# A nanobody against an EthD domain

The surface this nanobody covers is largely helical, with neighbouring strand and loop residues supplying greasy side chains and an acidic edge. It belongs to an EthD domain-containing protein from Mesorhizobium sp. 131-2-1. All structures and binding effects here are computed, and only experiments could confirm them.

Target: MAKMLVIYKTPADPEAFDRHYFEVHVPLAKKLPGLRRYDISRRPIIKRSAGEMPYLVGTLYFDSLADMQSAFATEIGIACAADRRILAPGDDDLTMLLFDVDEV

Starting nanobody: QVQLQESGGGLVQAGGSLRLTCALSERIDSRYGLGWFRQPPGKEREFVASLVWATGFTHYTDSVKGRFTISRDNAENTLYLQMNSLKTEDTAVYYCAAGDIFTFFNPRRIDYWGQGTQVTVSS

In silico complex, binder last:
């Protein structure tokens, strides 16, 4: 199993962010081939460390990093990546982490 | 390292056409998106068109849809931008770019840039 973890910082306009995220980005991303699950953090996020508080954490689940790569090489995948610029226009507005998962 | 070399820019009248070429110095990893950005006079570099090298799927900024076509030649390791129905607002330096398909649309995350080619559209 592999995960894509997308951590957004607080946007300049949270209401506009939420509207676009739920009305445009989420429906588009749900069309990704091979996507097994897509969930988001519920507000408030509880942070037990120093540093800036995340605004929203999205997690996309795939069977492997290879399947995730294949999904983002499709027309839907390209559109998702392009749409992410609307949600996070600044260079530091998001952190994106891609990894395989081991059960311990 | 991959090197990108653009050619085919120039001066053209509005309504005309140009074809830009980007030669890649070596084959690129299937994880890469390739494409074109442009920098209009006095403005920041902006996205124009992209192509996923492995699959050939494309994406365009709204202002060029229907007028510009991005394509590739796998055998020649070359990326093209066919620009038709050119407008004066298309005047810019055009850059070939290669970057990760997850982050390609952010110019600050591009791994490789070409030197740029000037396109000037006169009225």
């Amino acid at each position: 199993m592999a995960k894509m973890l997308v951590i957004y910082k607080t946007p300049a306009d949270p209401e506009a962010f939420d509207r676009h995220y739920f009305e445009v980005h989420v429906p588009l991303a749900k069309k990704l081939p091979g996507l097994r699950r897509y969930d988001i953090s519920r507000r408030p996020i509880i942070k037990r460390s120093a540093g800036e508080m995340p605004y929203l954490v999205g997690t996309l689940y795939f069977d492997s990093l290879a399947d995730m790569q294949s999904a983002f090489a499709t027309e839907i995948g390209i559109a998702c990546a392009a749409d992410r610029r609307i949600l996070a226009p600044g260079d530091d507005d998001l952190t994106m982490l891609l990894f395989d998962v081991d059960e311990v | 390292q991959v090197q990108l070399q653009e050619s085919g820019g120039g001066l053209v009248q509005a309504g005309g056409s140009l074809r830009l070429t980007c030669a890649l110095s070596e084959r690129i990893d299937s994880r890469y998106g390739l494409g074109w950005f442009r920098q209009p006079p006095g403005k920041e570099r902006e996205f124009v068109a992209s192509l996923v090298w492995a699959t050939g799927f494309t994406h365009y900024t709204d202002s060029v849809k229907g007028r510009f076509t991005i394509s590739r030649d796998n055998a020649e390791n070359t990326l093209y931008l066919q620009m038709n129905s050119l407008k004066t607002e298309d005047t810019a330096v055009y850059y070939c770019a290669a970057g990760d398909i997850f982050t390609f649309f952010n110019p600050r995350r591009i791994d490789y840039w070409g030197q740029g080619t000037q396109v000037t559209v006169s009225s």

Numbering is sequential along each chain. Replacements are always in the binder, and each step modifies the running best.

## CDR1, CDR2 and the helical face

Problem 1. Binder R31 touches target Q69, while binder T55 packs on target A73 and hydrogen-bonds to its backbone, and binder F57 rests on target T74 and E75. True or false: T55N with F57V would boost predicted affinity.

Solution. False; predicted affinity drops sharply. No reliable pose emerges, so neither replacement can be singled out.

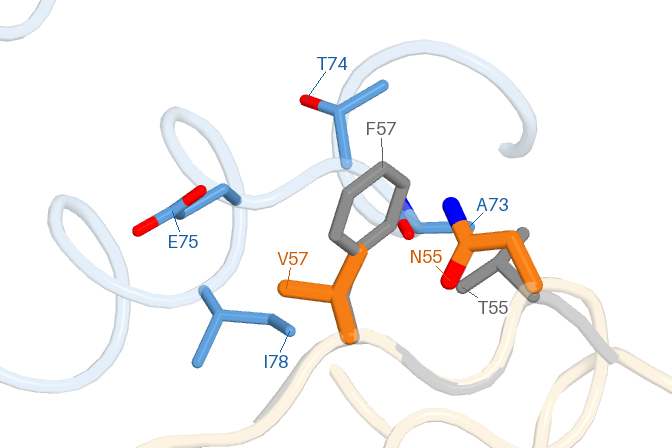
F57V and T55N overlaid on the earlier pose near A73, T74, E75 and I78, with old side chains gray, new ones orange and target residues blue. Dashes in these pictures mark polar contacts in a single prediction; the discussion ignores those that don't recur across predictions.

Problem 2. Suppose someone swapped in R31L and T55N, at the contacts with target Q69 and A73. Would that upgrade predicted binding?

Solution. No, it is a large predicted downgrade, again without a dependable pose. The shared T55N is a suspect in this background.

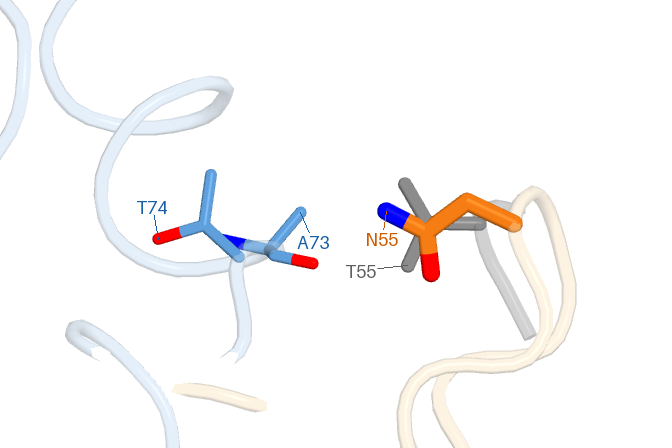
T55N overlaid on the earlier pose beside target A73 and T74.

Problem 3. Binder A54 has no steady contact. If A54K joined R31L and T55N, would you expect a stronger or weaker binder?

Solution. Much weaker than the running best, by prediction. The pose remains uncertain, so lysine offers no rescue.

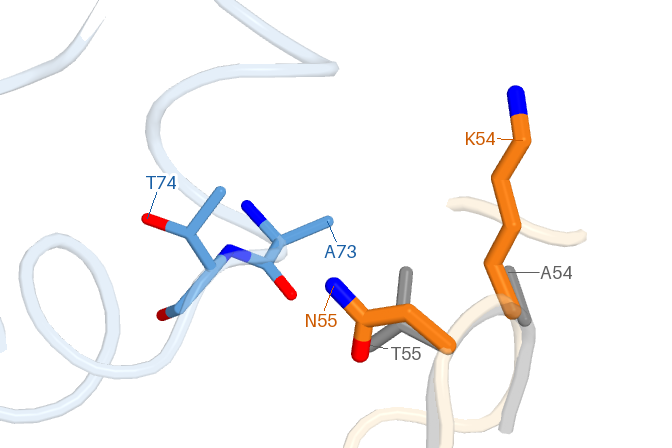
T55N and A54K overlaid on the earlier pose near target A73 and T74.

Problem 4. Binder S50 grazes target I78, F57 covers T74 and E75, and H59 covers I78 and A82. Would S50Y, F57Q and H59A together improve our predicted hit?

Solution. No, the predicted change is lateral, and the starting design stays. Y50 and Q57 gain packing on I78, perhaps offsetting what small A59 gives up. Binder T55 also loses its packing, and binder F105 a hydrogen bond.

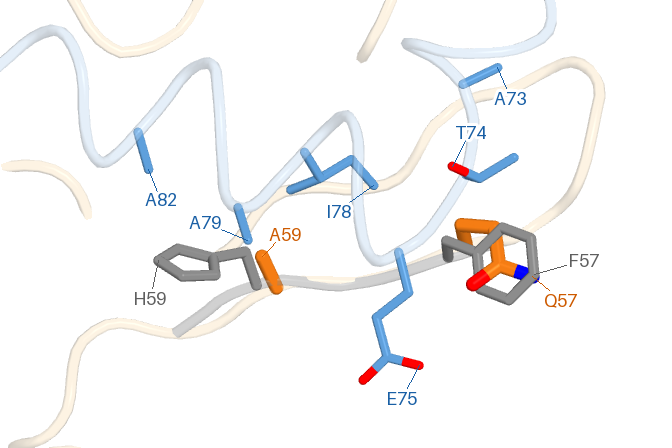
F57Q and H59A near target T74, E75, I78 and A82.

## CDR3 and its partners

Problem 5. Binder N106 hydrogen-bonds to target R85 and D91, R108 packs on D91, and R109 makes a salt bridge and hydrogen bond with D91. True or false: N106W, R108I and R109K would boost predicted affinity.

Solution. False; predicted affinity plunges, with no trustworthy pose. Removing both arginines beside an acidic residue may disrupt this polar network.

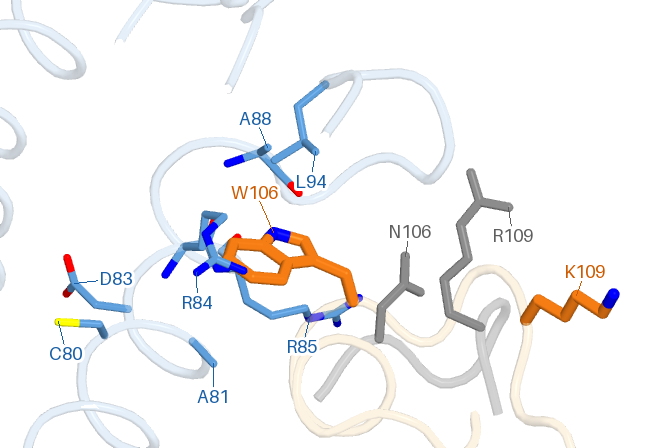
N106W and R109K overlaid on the earlier pose near target R84, R85 and A88.

Problem 6. Binder I101 packs on target F72 and A73, and F105 on I78, A81, A82 and R85. Suppose someone swapped in I101T and F105Y. Would that upgrade predicted binding?

Solution. No, it is a steep predicted downgrade, and the pose is unresolved. Both replacements add hydroxyls, which may be costly to bury against this mostly nonpolar patch.

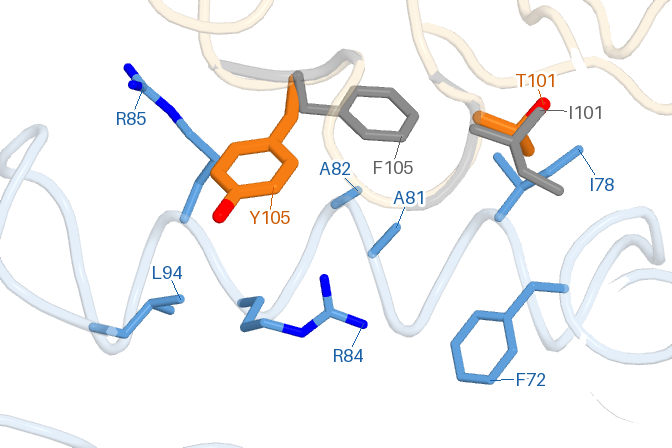
F105Y and I101T overlaid on the earlier pose near target F72, I78, A81 and R85.

## Contacts across the binding face

Problem 7. Binder A54 lacks a steady partner, and F57 lies on target T74 and E75. With A54K and F57V, would you expect a stronger or weaker binder?

Solution. Stronger, by prediction, and this becomes the running best. V57 keeps both contacts and adds I78, so compact valine may fit better. K54 makes no steady contact, though its contribution cannot be separated.

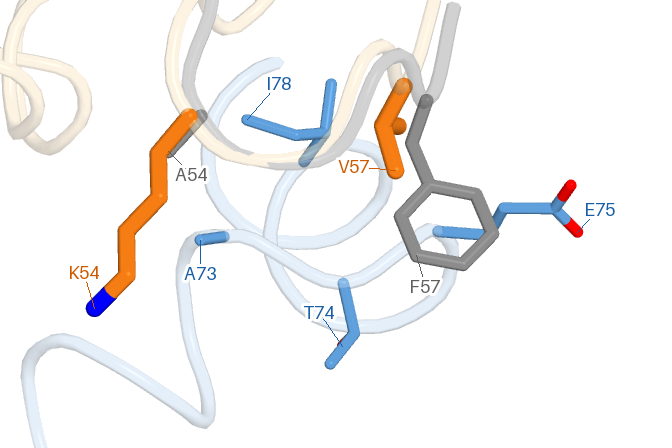
F57V and A54K near target A73, T74, E75 and I78.

Problem 8. Binder F102 packs on target M4, M68, Q69, F72 and L98. N106 contacts R85 and D91, and P107 grazes R85. Would F102W, N106S and P107Q improve our predicted hit?

Solution. No, a major setback is predicted, with no convincing pose. Tryptophan may overfill the F102 site, or losing proline may loosen the loop.

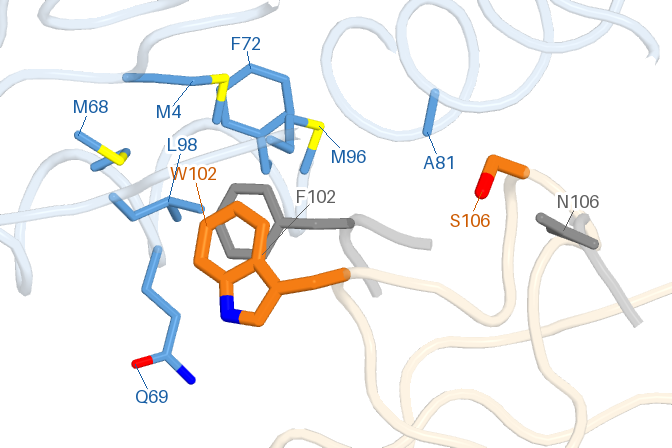
F102W and N106S near target M4, F72, M96 and L98.

Problem 9. Binder V57 touches target T74, E75 and I78, while N106 contacts R85 and D91. True or false: V57S with N106Q would boost predicted affinity.

Solution. False; predicted affinity falls steeply and no pose is dependable. Serine may offer too little packing surface, or glutamine may misplace a hydrogen bond.

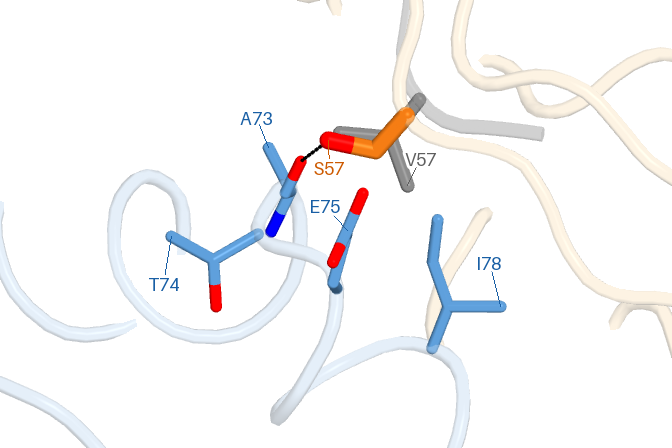
V57S beside target T74, E75 and I78.

Problem 10. Binder R31 packs on target Q69, and S50 now has no steady contact. Suppose someone swapped in R31L and S50I. Would that upgrade predicted binding?

Solution. Yes, this predicted upgrade becomes the running best. L31 retains Q69, I50 brushes I78, and binder F102 trades M68 for M96. Extra nonpolar surface may help, though the contacts change little.

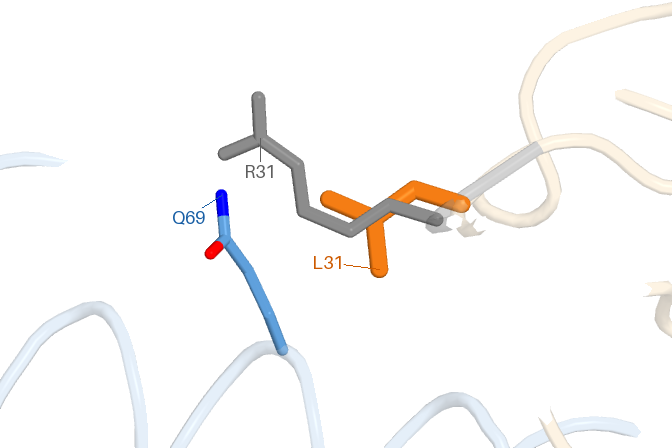
R31L beside target Q69.

Problem 11. Binder V52 packs on target A73 and I78, while N106 packs on R85 and hydrogen-bonds to D91. With V52I and N106Y, would you expect a stronger or weaker binder?

Solution. Neither; predicted binding is comparable, so the running best stays. I52 keeps the same partners. Y106 packs on R85, G90 and D91 and hydrogen-bonds to the A88 backbone instead, apparently an even exchange.

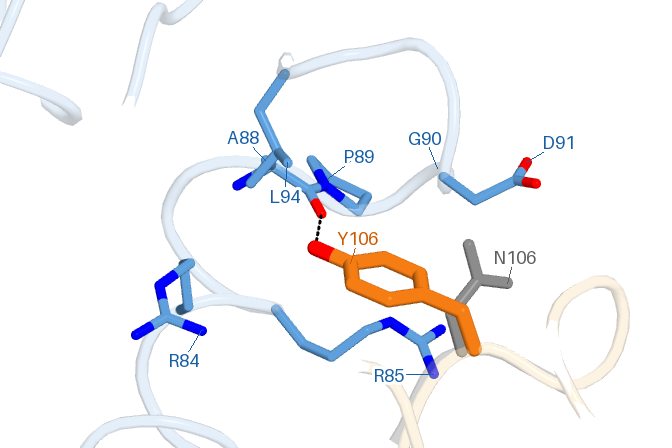
N106Y near target R85, A88, G90 and D91.

## Around target A73 and M96

Problem 12. Binder W53 has no steady contact, T55 packs on and hydrogen-bonds to target A73, and T103 grazes M96. Would W53E, T55N and T103L improve our predicted hit?

Solution. Yes, an improvement is predicted, and all three carry forward. N55 keeps only the hydrogen bond, E53 has no steady partner, and L103 still just grazes M96. Some packing on A73 and F72 is lost, so contacts do not explain the gain. Given steps 1 to 3, the effect of T55N seems to depend on its neighbours.

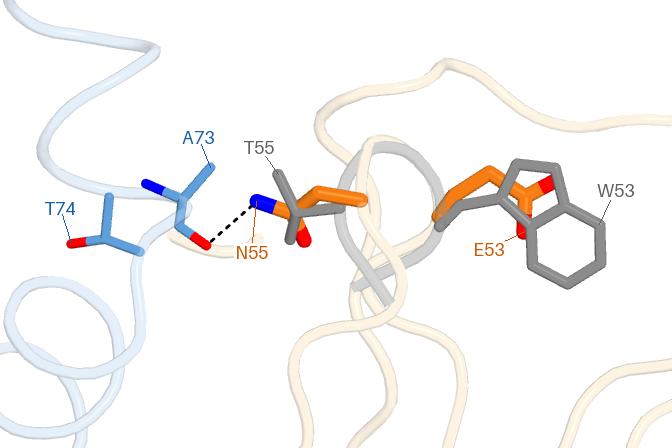
T55N and W53E near target A73 and T74.

Problem 13. Binder L31 packs on target Q69, and N55 hydrogen-bonds to the A73 backbone. True or false: L31V with N55F would boost predicted affinity.

Solution. False; predicted affinity goes down. F55 packs on S70, A73 and T74, and binder K54 reaches S70. These gains may not repay the lost hydrogen bond and shorter V31's loss of Q69.

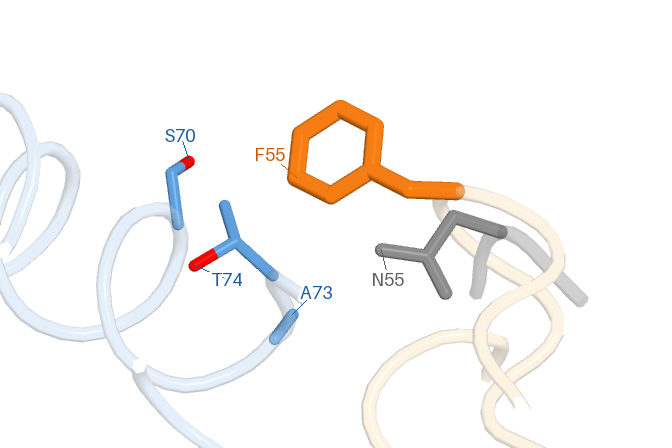
N55F near target S70, A73 and T74.

Problem 14. Binder V57 rests on target T74 and E75, and L103 grazes M96. Suppose someone swapped in V57L and L103F. Would that upgrade predicted binding?

Solution. No, a downgrade is predicted. L57 adds I78 and F103 packs on L94 and M96, but binder F105 loses its packing on R85. The added bulk may shift CDR3.

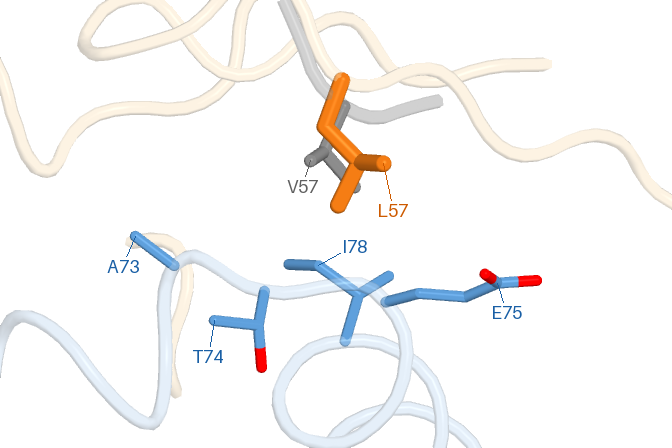
V57L beside target T74, E75 and I78.

## The patch around target F72

Problem 15. Binder F102 packs on target M4, F72 and L98, and F105 on I78, A81, A82 and R85. With F102L and F105I, would you expect a stronger or weaker binder?

Solution. Far weaker, by prediction. L102 loses M4, while I105 loses I78, A81 and the backbone hydrogen bond with R85. The smaller side chains probably underfill the space the rings occupied.

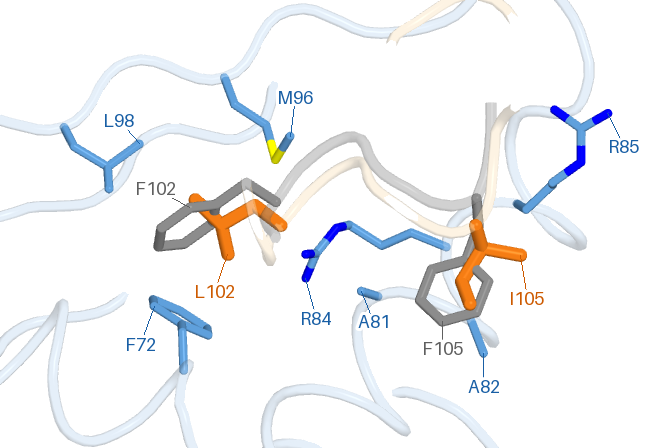
F102L and F105I near target F72, A81, R85 and L98.

Problem 16. Binder N55 hydrogen-bonds to target A73, V57 touches T74 and E75, and F102 has a backbone hydrogen bond with R84 besides its packing. Would N55T, V57F and F102L improve our predicted hit?

Solution. No, a large setback is predicted. T55 adds packing on A73, F57 keeps valine's partners, and L102 retains its packing but loses the R84 bond. F102L is again a suspect, although the two reversions may contribute.

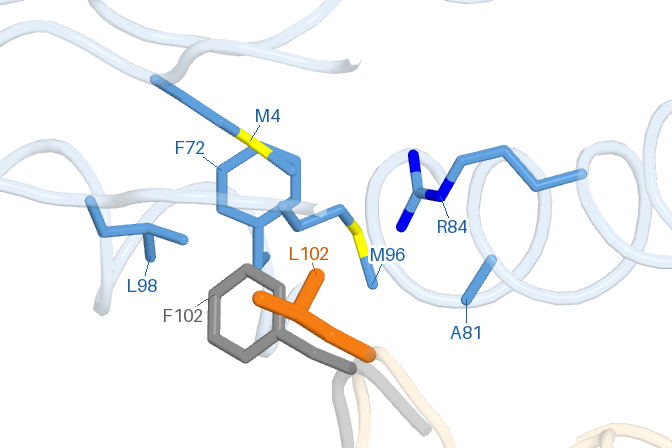
F102L near target M4, F72, R84 and L98.

## What this target wants

The overall best comes from step 12 and carries R31L, S50I, W53E, A54K, T55N, F57V and T103L. It is predicted to bind far better than the start, with a confidently modelled interface.

Final nanobody: QVQLQESGGGLVQAGGSLRLTCALSERIDSLYGLGWFRQPPGKEREFVAILVEKNGVTHYTDSVKGRFTISRDNAENTLYLQMNSLKTEDTAVYYCAAGDIFLFFNPRRIDYWGQGTQVTVSS

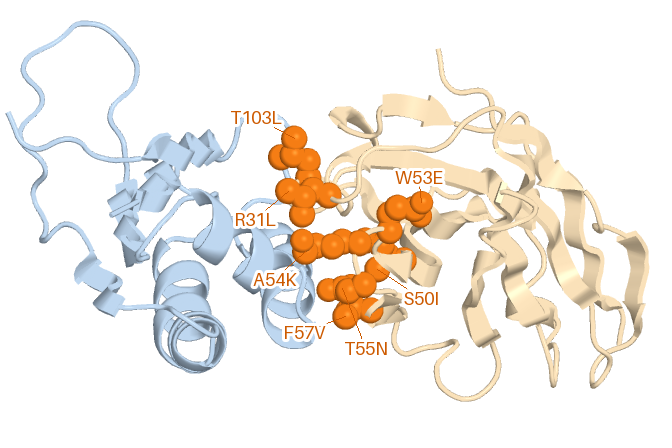
The final complex, with the target pale blue, the binder pale orange and changed side chains as orange spheres.

The predictions favor two phenylalanines in the binder's CDR3: F102 against target M4, F72 and L98, and F105 against I78, A81, A82 and R85, with nonpolar I101 alongside. At the polar edge, they favor keeping binder R108 and R109 by target D91, and a hydrogen-bonding residue at 106, where asparagine works and tyrosine appears tolerated.

Along the helices, they favor binder L31 on target Q69, compact V57 on T74 and E75, and a small hydrogen-bond donor at 55 for the A73 backbone. Because replacements come in groups, individual preferences remain inferences. The predictions argue against resizing the two phenylalanines, adding hydroxyls at 101 and 105, stripping the arginines near D91, or adding bulk merely to gain contacts.